Researcher: The target is a bacterial carboxylate–amine ligase, possibly just one domain of it: MEDVVWYRKPLLSDPVAILAFEGWSDAGNTASGCIENICGTYEVEPFAELNSEGFYNYQMRRPVVEVKAIGERNFHWPQTSFYSIEDYKLKREIIMVFGEEPSMKWKKYSQNISDVLIELGVKKAVTLGAFFGQVAHTLPVPIFGVSDDPTFNSRFNVLPTNYSGPTGITSVVGHDLRSNGVETSGLWAAVPHYLSSGAYPKGIGALLNKTSEILKVDIDDSGIQSEGQQFETKISKAMENSQDLAEYVSKLEEAEVSIEDSFSEDNLVEEIEDFLNSEGREF

The starting minibinder is: SRQPILVNFLFRLFGAMDENDPGNQEEMARVYREASEQLSDEGIEEIKRILRAVYGEKFDRFMEFLRRQ

Backbone model:
């Protein structure tokens, strides 16, 4: 834990952990949106962070300067933080880990996270991820499960995946936790690719619901459920006013969802090229 | 075809229209101008029809803002 900066050490009796990372694993800000929902619903207290020096290439992950008033200049560095939540309605104490995907030293980065959680007595964790897929917002959100438990997918009614290929920090951290004896499950939500610039409340709600089931906690998702209903009403009205949109969504309802296809570099490049070529031919 | 391009612009505009931030008009204007450059006249009219149906007067005020730019 040489890179961990402790503000305080919380006294927790039987905590569980929820982990999410901005970047490659966070399509539509769906995984980070889960963290934001929790932070908007509960009082959370940061208790530690990772020293960011050496993990980030600041030309790729630029710090942000904030100027609130003349003479008030604050720099916000890319970072990873640890939060505790102690609310009797949740049934359990929760640690949240939230950060920006590092540029380098991923093994050491992951070891520091595992060391913090083990030090605090975490025995069970969920990592959250999301990817853009050929899915429609009108269908239930597909959730894929990653676990060393061969019965996990059937127990929690999540989809299996055989993904092999490039990966992100979320999977690396999840693997390190499992290697250190923390029972860690990965959840991946498929997000409609046409929602790339907006929030997807239905995806956030699906991840939070499954997390609550796995960790046996009572995360309040009533606000995100309400946002999901408002989103569906809005899109239904849009579809009533556009045959093109309605037809497009209908085609996606027939598509098969595959996490493997969505993370393949060849498939991603092909999707981008098809999109660009379609754009050029139509105009 | 034009459907993925139209749908992408539509949802980018939904995101901007839904935020209660003074900067939303600037972001909406940027996306709308980009859409106007890339879509046919028919595509743009379809987007306008959808946004008017969903947002009503808020969309009309945005179009007024665009005319003054």
């Amino acid at each position: 834990m040489e890179d961990v900066v402790w503000y305080r050490k919380p006294l927790l009796s039987d905590p569980v952990a929820i982990l999410a990372f901005e970047g490659w694993s966070d399509a539509g800000n769906t995984a980070s949106g889960c963290i934001e929902n929790i932070c908007g619903t509960y009082e959370v207290e940061p208790f530690a962070e990772l020293n960011s020096e050496g993990f980030y290439n600041y030309q790729m992950r630029r710090p942000v300067v904030e100027v609130k008033a003349i003479g008030e200049r604050n720099f916000h560095w890319p970072q990873t933080s640890f939060y505790s939540i102690e609310d009797y309605k949740l049934k359990r104490e929760i640690i949240m880990v939230f950060g920006e995907e590092p540029s380098m030293k991923w093994k050491k980065y992951s070891q520091n996270i595992s060391d913090v959680l083990i030090e605090l007595g975490v025995k069970k964790a969920v990592t959250l991820g999301a990817f853009f897929g050929q899915v429609a917002h009108t269908l239930p959100v597909p959730i894929f499960g990653v676990s060393d438990d061969p019965t996990f997918n059937s127990r929690f009614n999540v989809l299996p995946t055989n993904y092999s290929g490039p990966t992100g920090i979320t999977s690396v951290v999840g693997h390190d936790l499992r290697s250190n004896g923390v029972e860690t499950s990965g959840l991946w939500a498929a997000v409609p690719h046409y929602l790339s610039s907006g929030a997807y409340p239905k995806g956030i709600g699906a991840l939070l619901n499954k997390t609550s089931e796995i960790l046996k906690v009572d995360i309040d998702d009533s606000g995100i459920q309400s946002e999901g209903q408002q989103f569906e009403t809005k899109i239904s009205k849009a579809m009533e006013n556009s045959q093109d949109l309605a037809e497009y969504v209908s085609k996606l309802e027939e598509a098969e969802v595959s996490i493997e296809d969505s993370f393949s570099e060849d498939n991603l490049v092909e999707e981008i090229e098809d999109f660009l070529n379609s754009e050029g031919r139509e105009f | 075809s034009r459907q993925p391009i139209l749908v992408n612009f539509l949802f980018r505009l939904f995101g901007a229209m839904d935020e209660n931030d003074p900067g939303n008009q600037e972001e909406m204007a940027r996306v709308y101008r980009e859409a106007s450059e890339q879509l046919s006249d028919e595509g743009i009219e379809e987007i306008k029809r959808i946004l008017r149906a969903v947002y009503g007067e808020k969309f009309d005020r945005f179009m007024e803002f665009l005319r003054r730019q």

Modeller: All the structures and outcomes here are computed predictions, and none has been checked by experiment.

Researcher: What does I5M+R12Q do to the binder?

Modeller: It gives a large predicted loss. In the binder's first helix, Ile5 rests against target Glu279 and Phe283, and Arg12 against target Ser197. The variant trades a branched side chain for a flexible one and removes a positive charge. It cannot be placed reliably, so the cause is unclear.

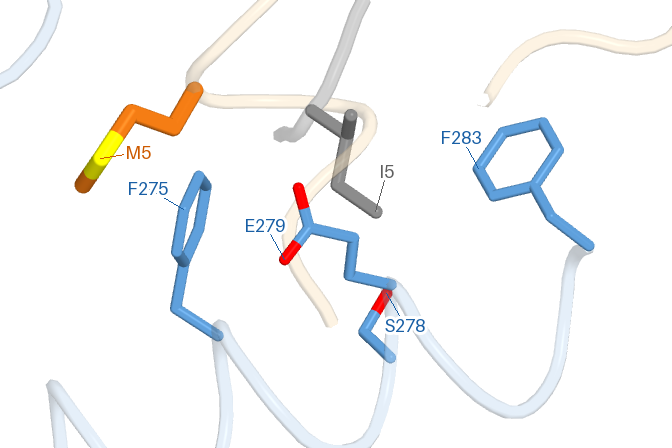
I5M overlaid on the earlier pose near target Glu279 and Phe283, with the old side chain gray, the new one orange and target residues blue. Dashes in these pictures mark polar contacts in a single prediction; the text counts only contacts that most of the models share.

Researcher: And L10E+Q38E?

Modeller: That variant comes out far behind in the prediction, with no dependable placement. Binder Leu10, in the first helix, only grazes target Leu245, as Gln38 in the second grazes target Glu279. Putting carboxylates beside a hydrophobic residue and an acidic one could be costly in either place.

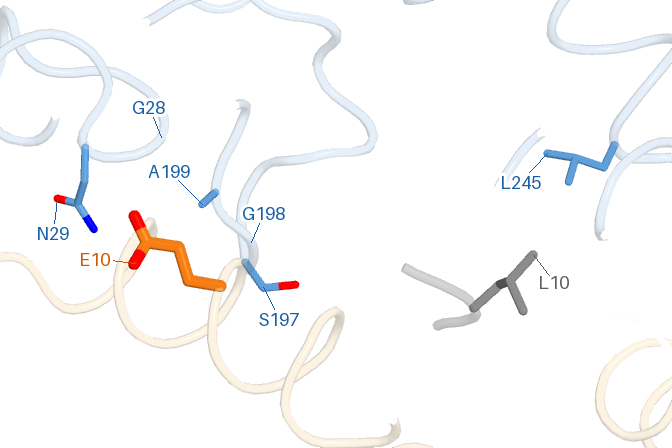
L10E overlaid on the earlier pose, with target Ser197, Gly198 and Leu245.

Researcher: What about G15A?

Modeller: The prediction is essentially unchanged. Gly15, in the binder's first helix, has no steady target contact. Alanine's methyl group reaches target Ser197, but that touch seems to add little, and glycine stays.

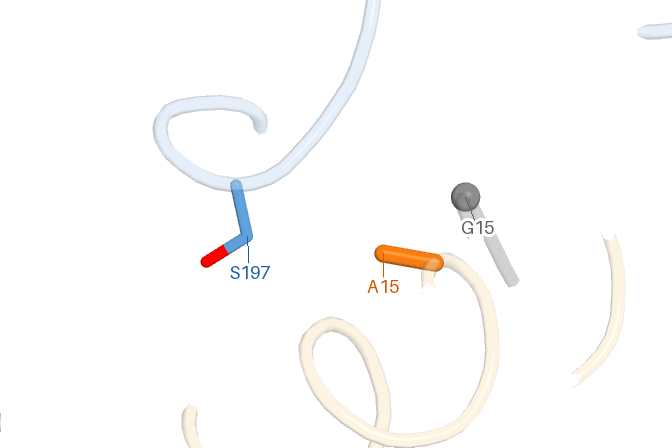
G15A beside target Ser197.

Researcher: How does I50A fare?

Modeller: It brings a large predicted gain. Ile50, in the binder's third helix, lies against target Ala238, Asn241 and Ser242, while alanine keeps only Ala238 and Asn241. The binder shifts: its Gln3 gains a hydrogen bond to target Asp244, its Leu6 meets that same residue, and its Phe11 reaches target Leu245. Binder Arg49 loses its hydrogen bond to the backbone of target Asn241. The smaller side chain probably lets the helices seat better. This becomes the best design so far.

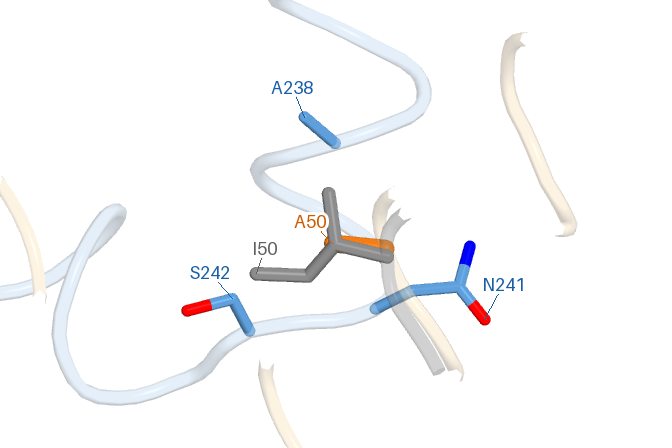
I50A with target Ala238, Asn241 and Ser242.

Researcher: With that in place, what comes of Q3R+E19K?

Modeller: The result is a poorer predicted binder. Gln3, early in the binder's first helix, hydrogen-bonds to target Asp244, Glu247 and Lys251. Arginine might seem suited to those two acids, yet it loses these bonds and leans on target Tyr248 instead. Binder position 19, in a loop, has no steady contact before or after. The lost bonds are the likelier cause, though the charge reversal at 19 may contribute.

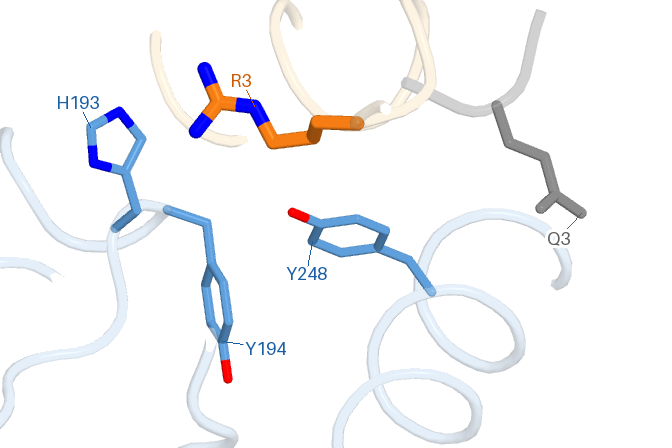
Q3R with target His193, Tyr194 and Tyr248, the old binder overlaid on the new pose.

Researcher: What happens with P4E+E37R?

Modeller: This pair comes out ahead in the prediction. Binder Pro4, in the first helix, touches target Tyr248, and the longer glutamate keeps that contact while reaching target His193. Position 37, in the binder's second helix, has no steady target contact either way. The extra reach may help, but the effects cannot be separated. Both substitutions join I50A in the best design so far.

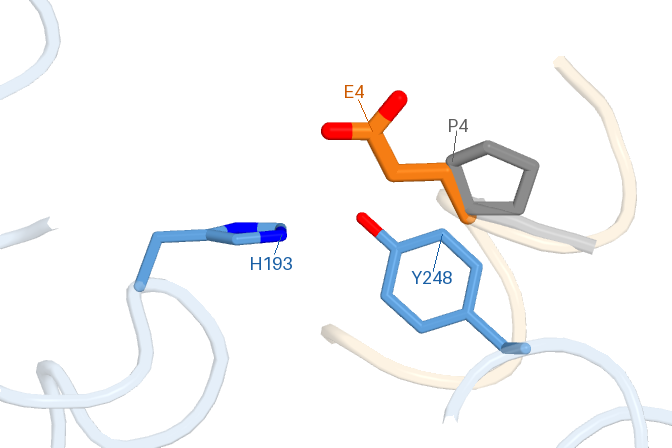
P4E with target His193 and Tyr248.

Researcher: And E4V+E46N?

Modeller: The predicted loss is large, and the binder's position becomes uncertain. Valine is shorter than binder Glu4, which touches target His193 and Tyr248. Binder Glu46, in the third helix, hydrogen-bonds to target Ser242 and the backbone of Gln243 and Asp244, despite lying near Asp244's negative charge. A carboxylate suits backbone NH groups, and the shorter, neutral asparagine may be unable to replace it.

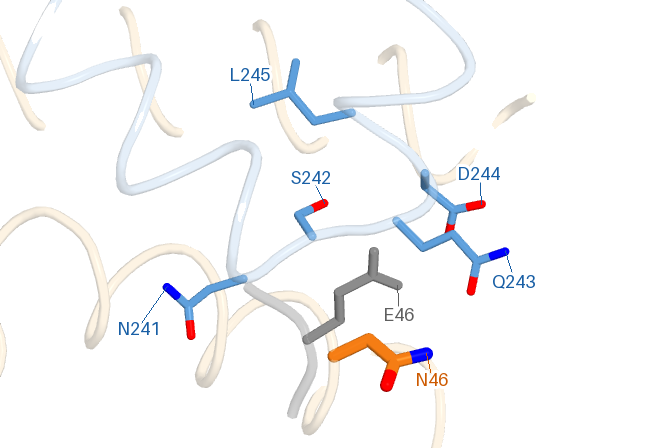
E46N overlaid on the earlier pose, with target Ser242, Gln243 and Asp244.

Researcher: What does F11W+R49M give?

Modeller: A much poorer predicted binder, without a trustworthy arrangement on the target. Phe11, in the binder's first helix, sits among target Tyr194, Leu195, Ile235 and Leu245, where tryptophan may be too bulky. Binder Arg49 by now only brushes target Asn241, although losing its charge could also matter.

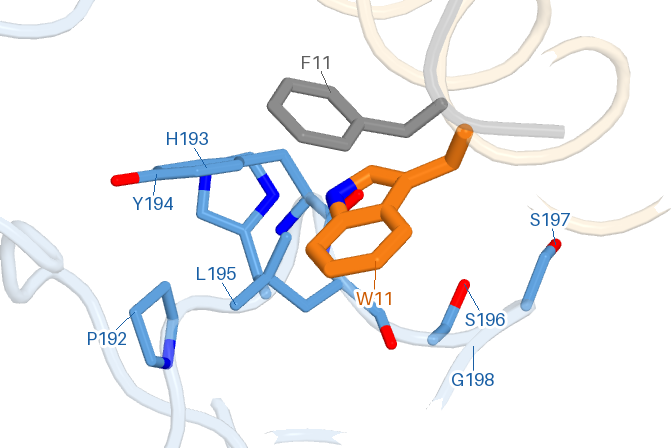
F11W overlaid on the earlier pose, with target Tyr194 and Leu195.

Researcher: How about L6R+A53T?

Modeller: It falls far behind in the prediction. Binder Leu6, in the first helix, lies against target Asp244, and Ala53, in the third, against target Asn241. Arginine could in principle pair with the aspartate, but no reliable complex emerges. Threonine's branching may crowd its neighbour or weaken the helix.

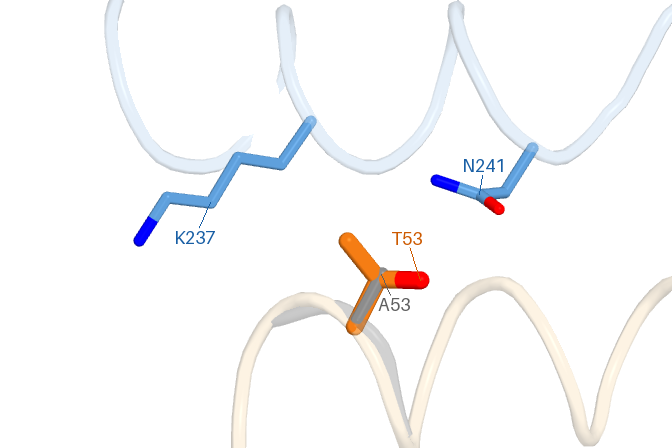
A53T overlaid on the earlier pose, with target Lys237 and Asn241.

Researcher: And Q3P alone?

Modeller: That is a large predicted loss, leaving the binding mode unresolved. Binder Gln3 hydrogen-bonds to target Asp244, Glu247 and Lys251 and rests against Tyr248. Proline's side chain cannot form hydrogen bonds, and it also constrains the backbone. This single substitution suggests that the glutamine is an important anchor.

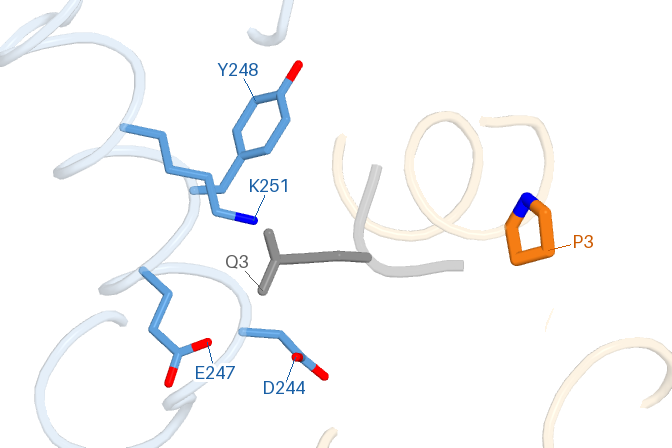
Q3P overlaid on the earlier pose, with target Asp244, Glu247, Tyr248 and Lys251.

Researcher: What about Q3E+V54I?

Modeller: This variant is a far poorer predicted binder. Binder Glu3 forms a salt bridge with target Lys251, but puts negative charge beside target Asp244 and Glu247, where glutamine could donate hydrogen bonds. In the binder's third helix, Val54 touches target Lys234 and Ala238, and isoleucine adds Lys237. Repulsion at position 3 is a plausible cause, though the added bulk at 54 is not ruled out.

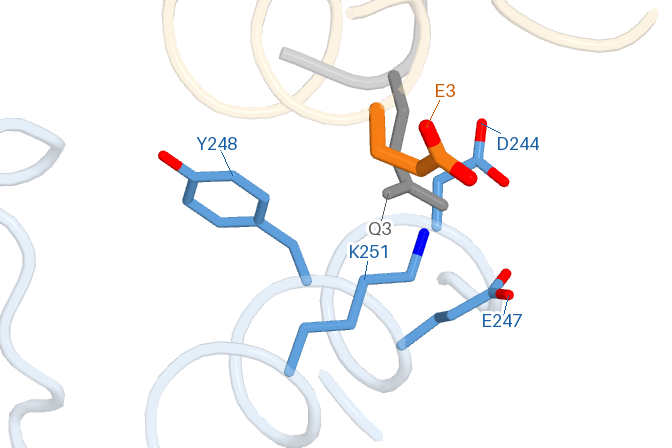
Q3E with target Asp244, Glu247, Tyr248 and Lys251.

Researcher: How does D18Q+A53D turn out?

Modeller: Well behind, with a large predicted loss. In the binder's first helix, Asp18's salt bridge to target Lys234 becomes a neutral hydrogen bond. Binder Asp53 gains hydrogen bonds with target Asn241 and, through backbone, Lys237, but sits near the like charge of target Glu240. Binder Phe14 trades target Ala238 for Lys234, and binder Gln3 leaves target Tyr248. The poorer charge pairing may outweigh the new bonds.

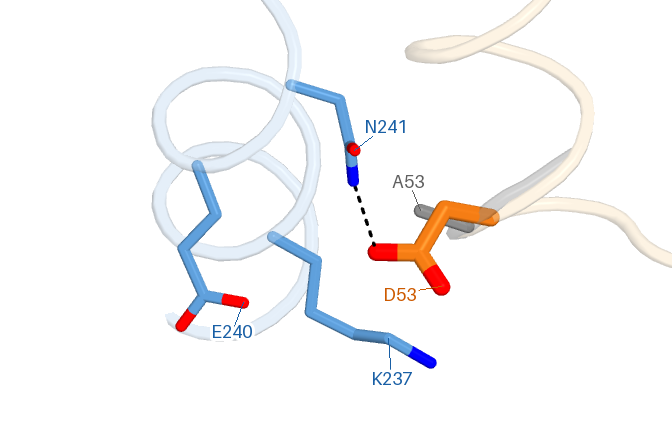
A53D with target Lys237, Glu240 and Asn241.

Researcher: And Q3R+L6A?

Modeller: The prediction shows a large loss, with no settled placement. Both binder residues normally touch target Asp244. Replacing Gln3's amide while trimming Leu6 to a methyl group may loosen the start of the first helix, though neither substitution's share is known.

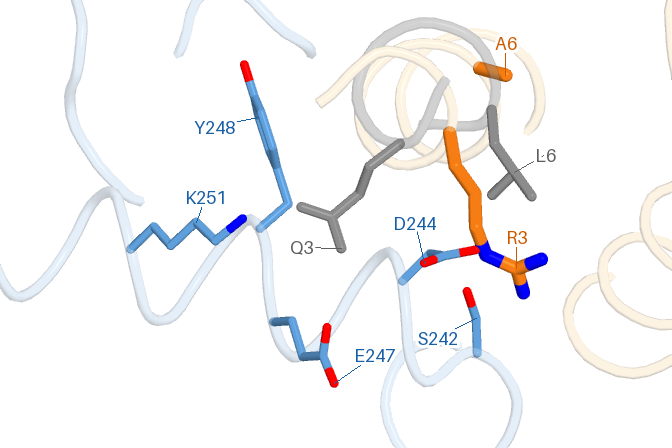
Q3R+L6A overlaid on the earlier pose, with target Asp244, Glu247, Tyr248 and Lys251.

Researcher: What does F11M+G43D do?

Modeller: It makes a better predicted binder. Binder Met11 keeps phenylalanine's contacts with target Tyr194, Ile235 and Leu245 but gives up Leu195, while binder Phe14 gains target Lys234. A flexible hydrophobic chain may fit this patch more easily than a ring. In the third helix, binder Gly43 has no steady contact, and aspartate there lies near the like charge of target Asp244, which does not explain a gain. Neither substitution can take sole credit, and both are kept.

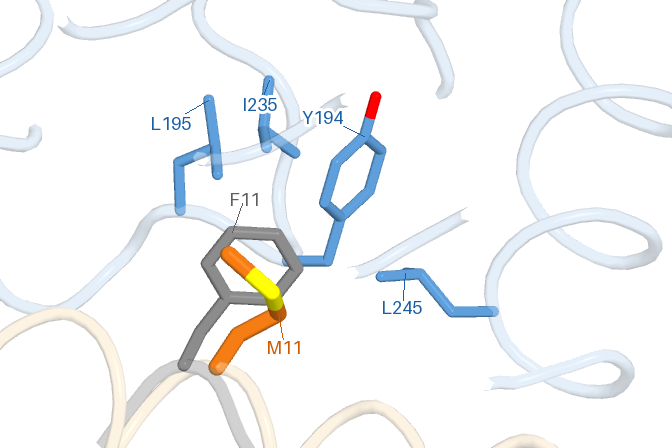
F11M with target Tyr194, Leu195, Ile235 and Leu245.

Researcher: Which design is best overall?

Modeller: The one carrying P4E+F11M+E37R+G43D+I50A, a far better predicted binder than the start, with a confidently modelled interface: SRQEILVNFLMRLFGAMDENDPGNQEEMARVYREASRQLSDEDIEEIKRALRAVYGEKFDRFMEFLRRQ

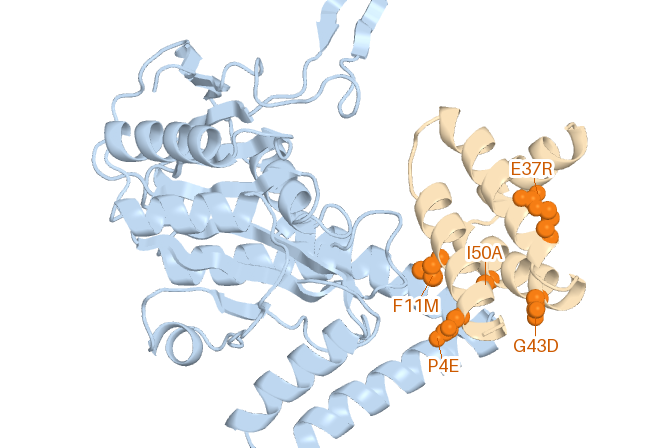
The final complex, with the target pale blue, the binder pale orange and side chains that differ from the start as orange spheres.

Researcher: So what does this target want from a binder?

Modeller: The predictions favor a hydrophobic stripe along the binder's first helix, with Val7, Leu10, Met11 and Phe14 covering target Tyr194, Phe231, Ile235, Ala238, Leu245 and Tyr248. Polar anchors flank it. Binder Gln3, whose amide both donates and accepts hydrogen bonds, serves target Asp244, Glu247 and Lys251. Binder Arg2 pairs with target Asp244, and binder Asp18 with target Lys234.

On the binder's third helix, they favor Glu46 against the target's Ser242–Asp244 stretch and small side chains facing target Ala238 and Asn241, most clearly alanine at 50.

They argue against proline or a charge at binder position 3 and bulk at 50. More tentatively, since the evidence comes from paired substitutions, they disfavor tryptophan at 11, an acid at 10, threonine or aspartate at 53, and replacing Leu6, Asp18 or Glu46.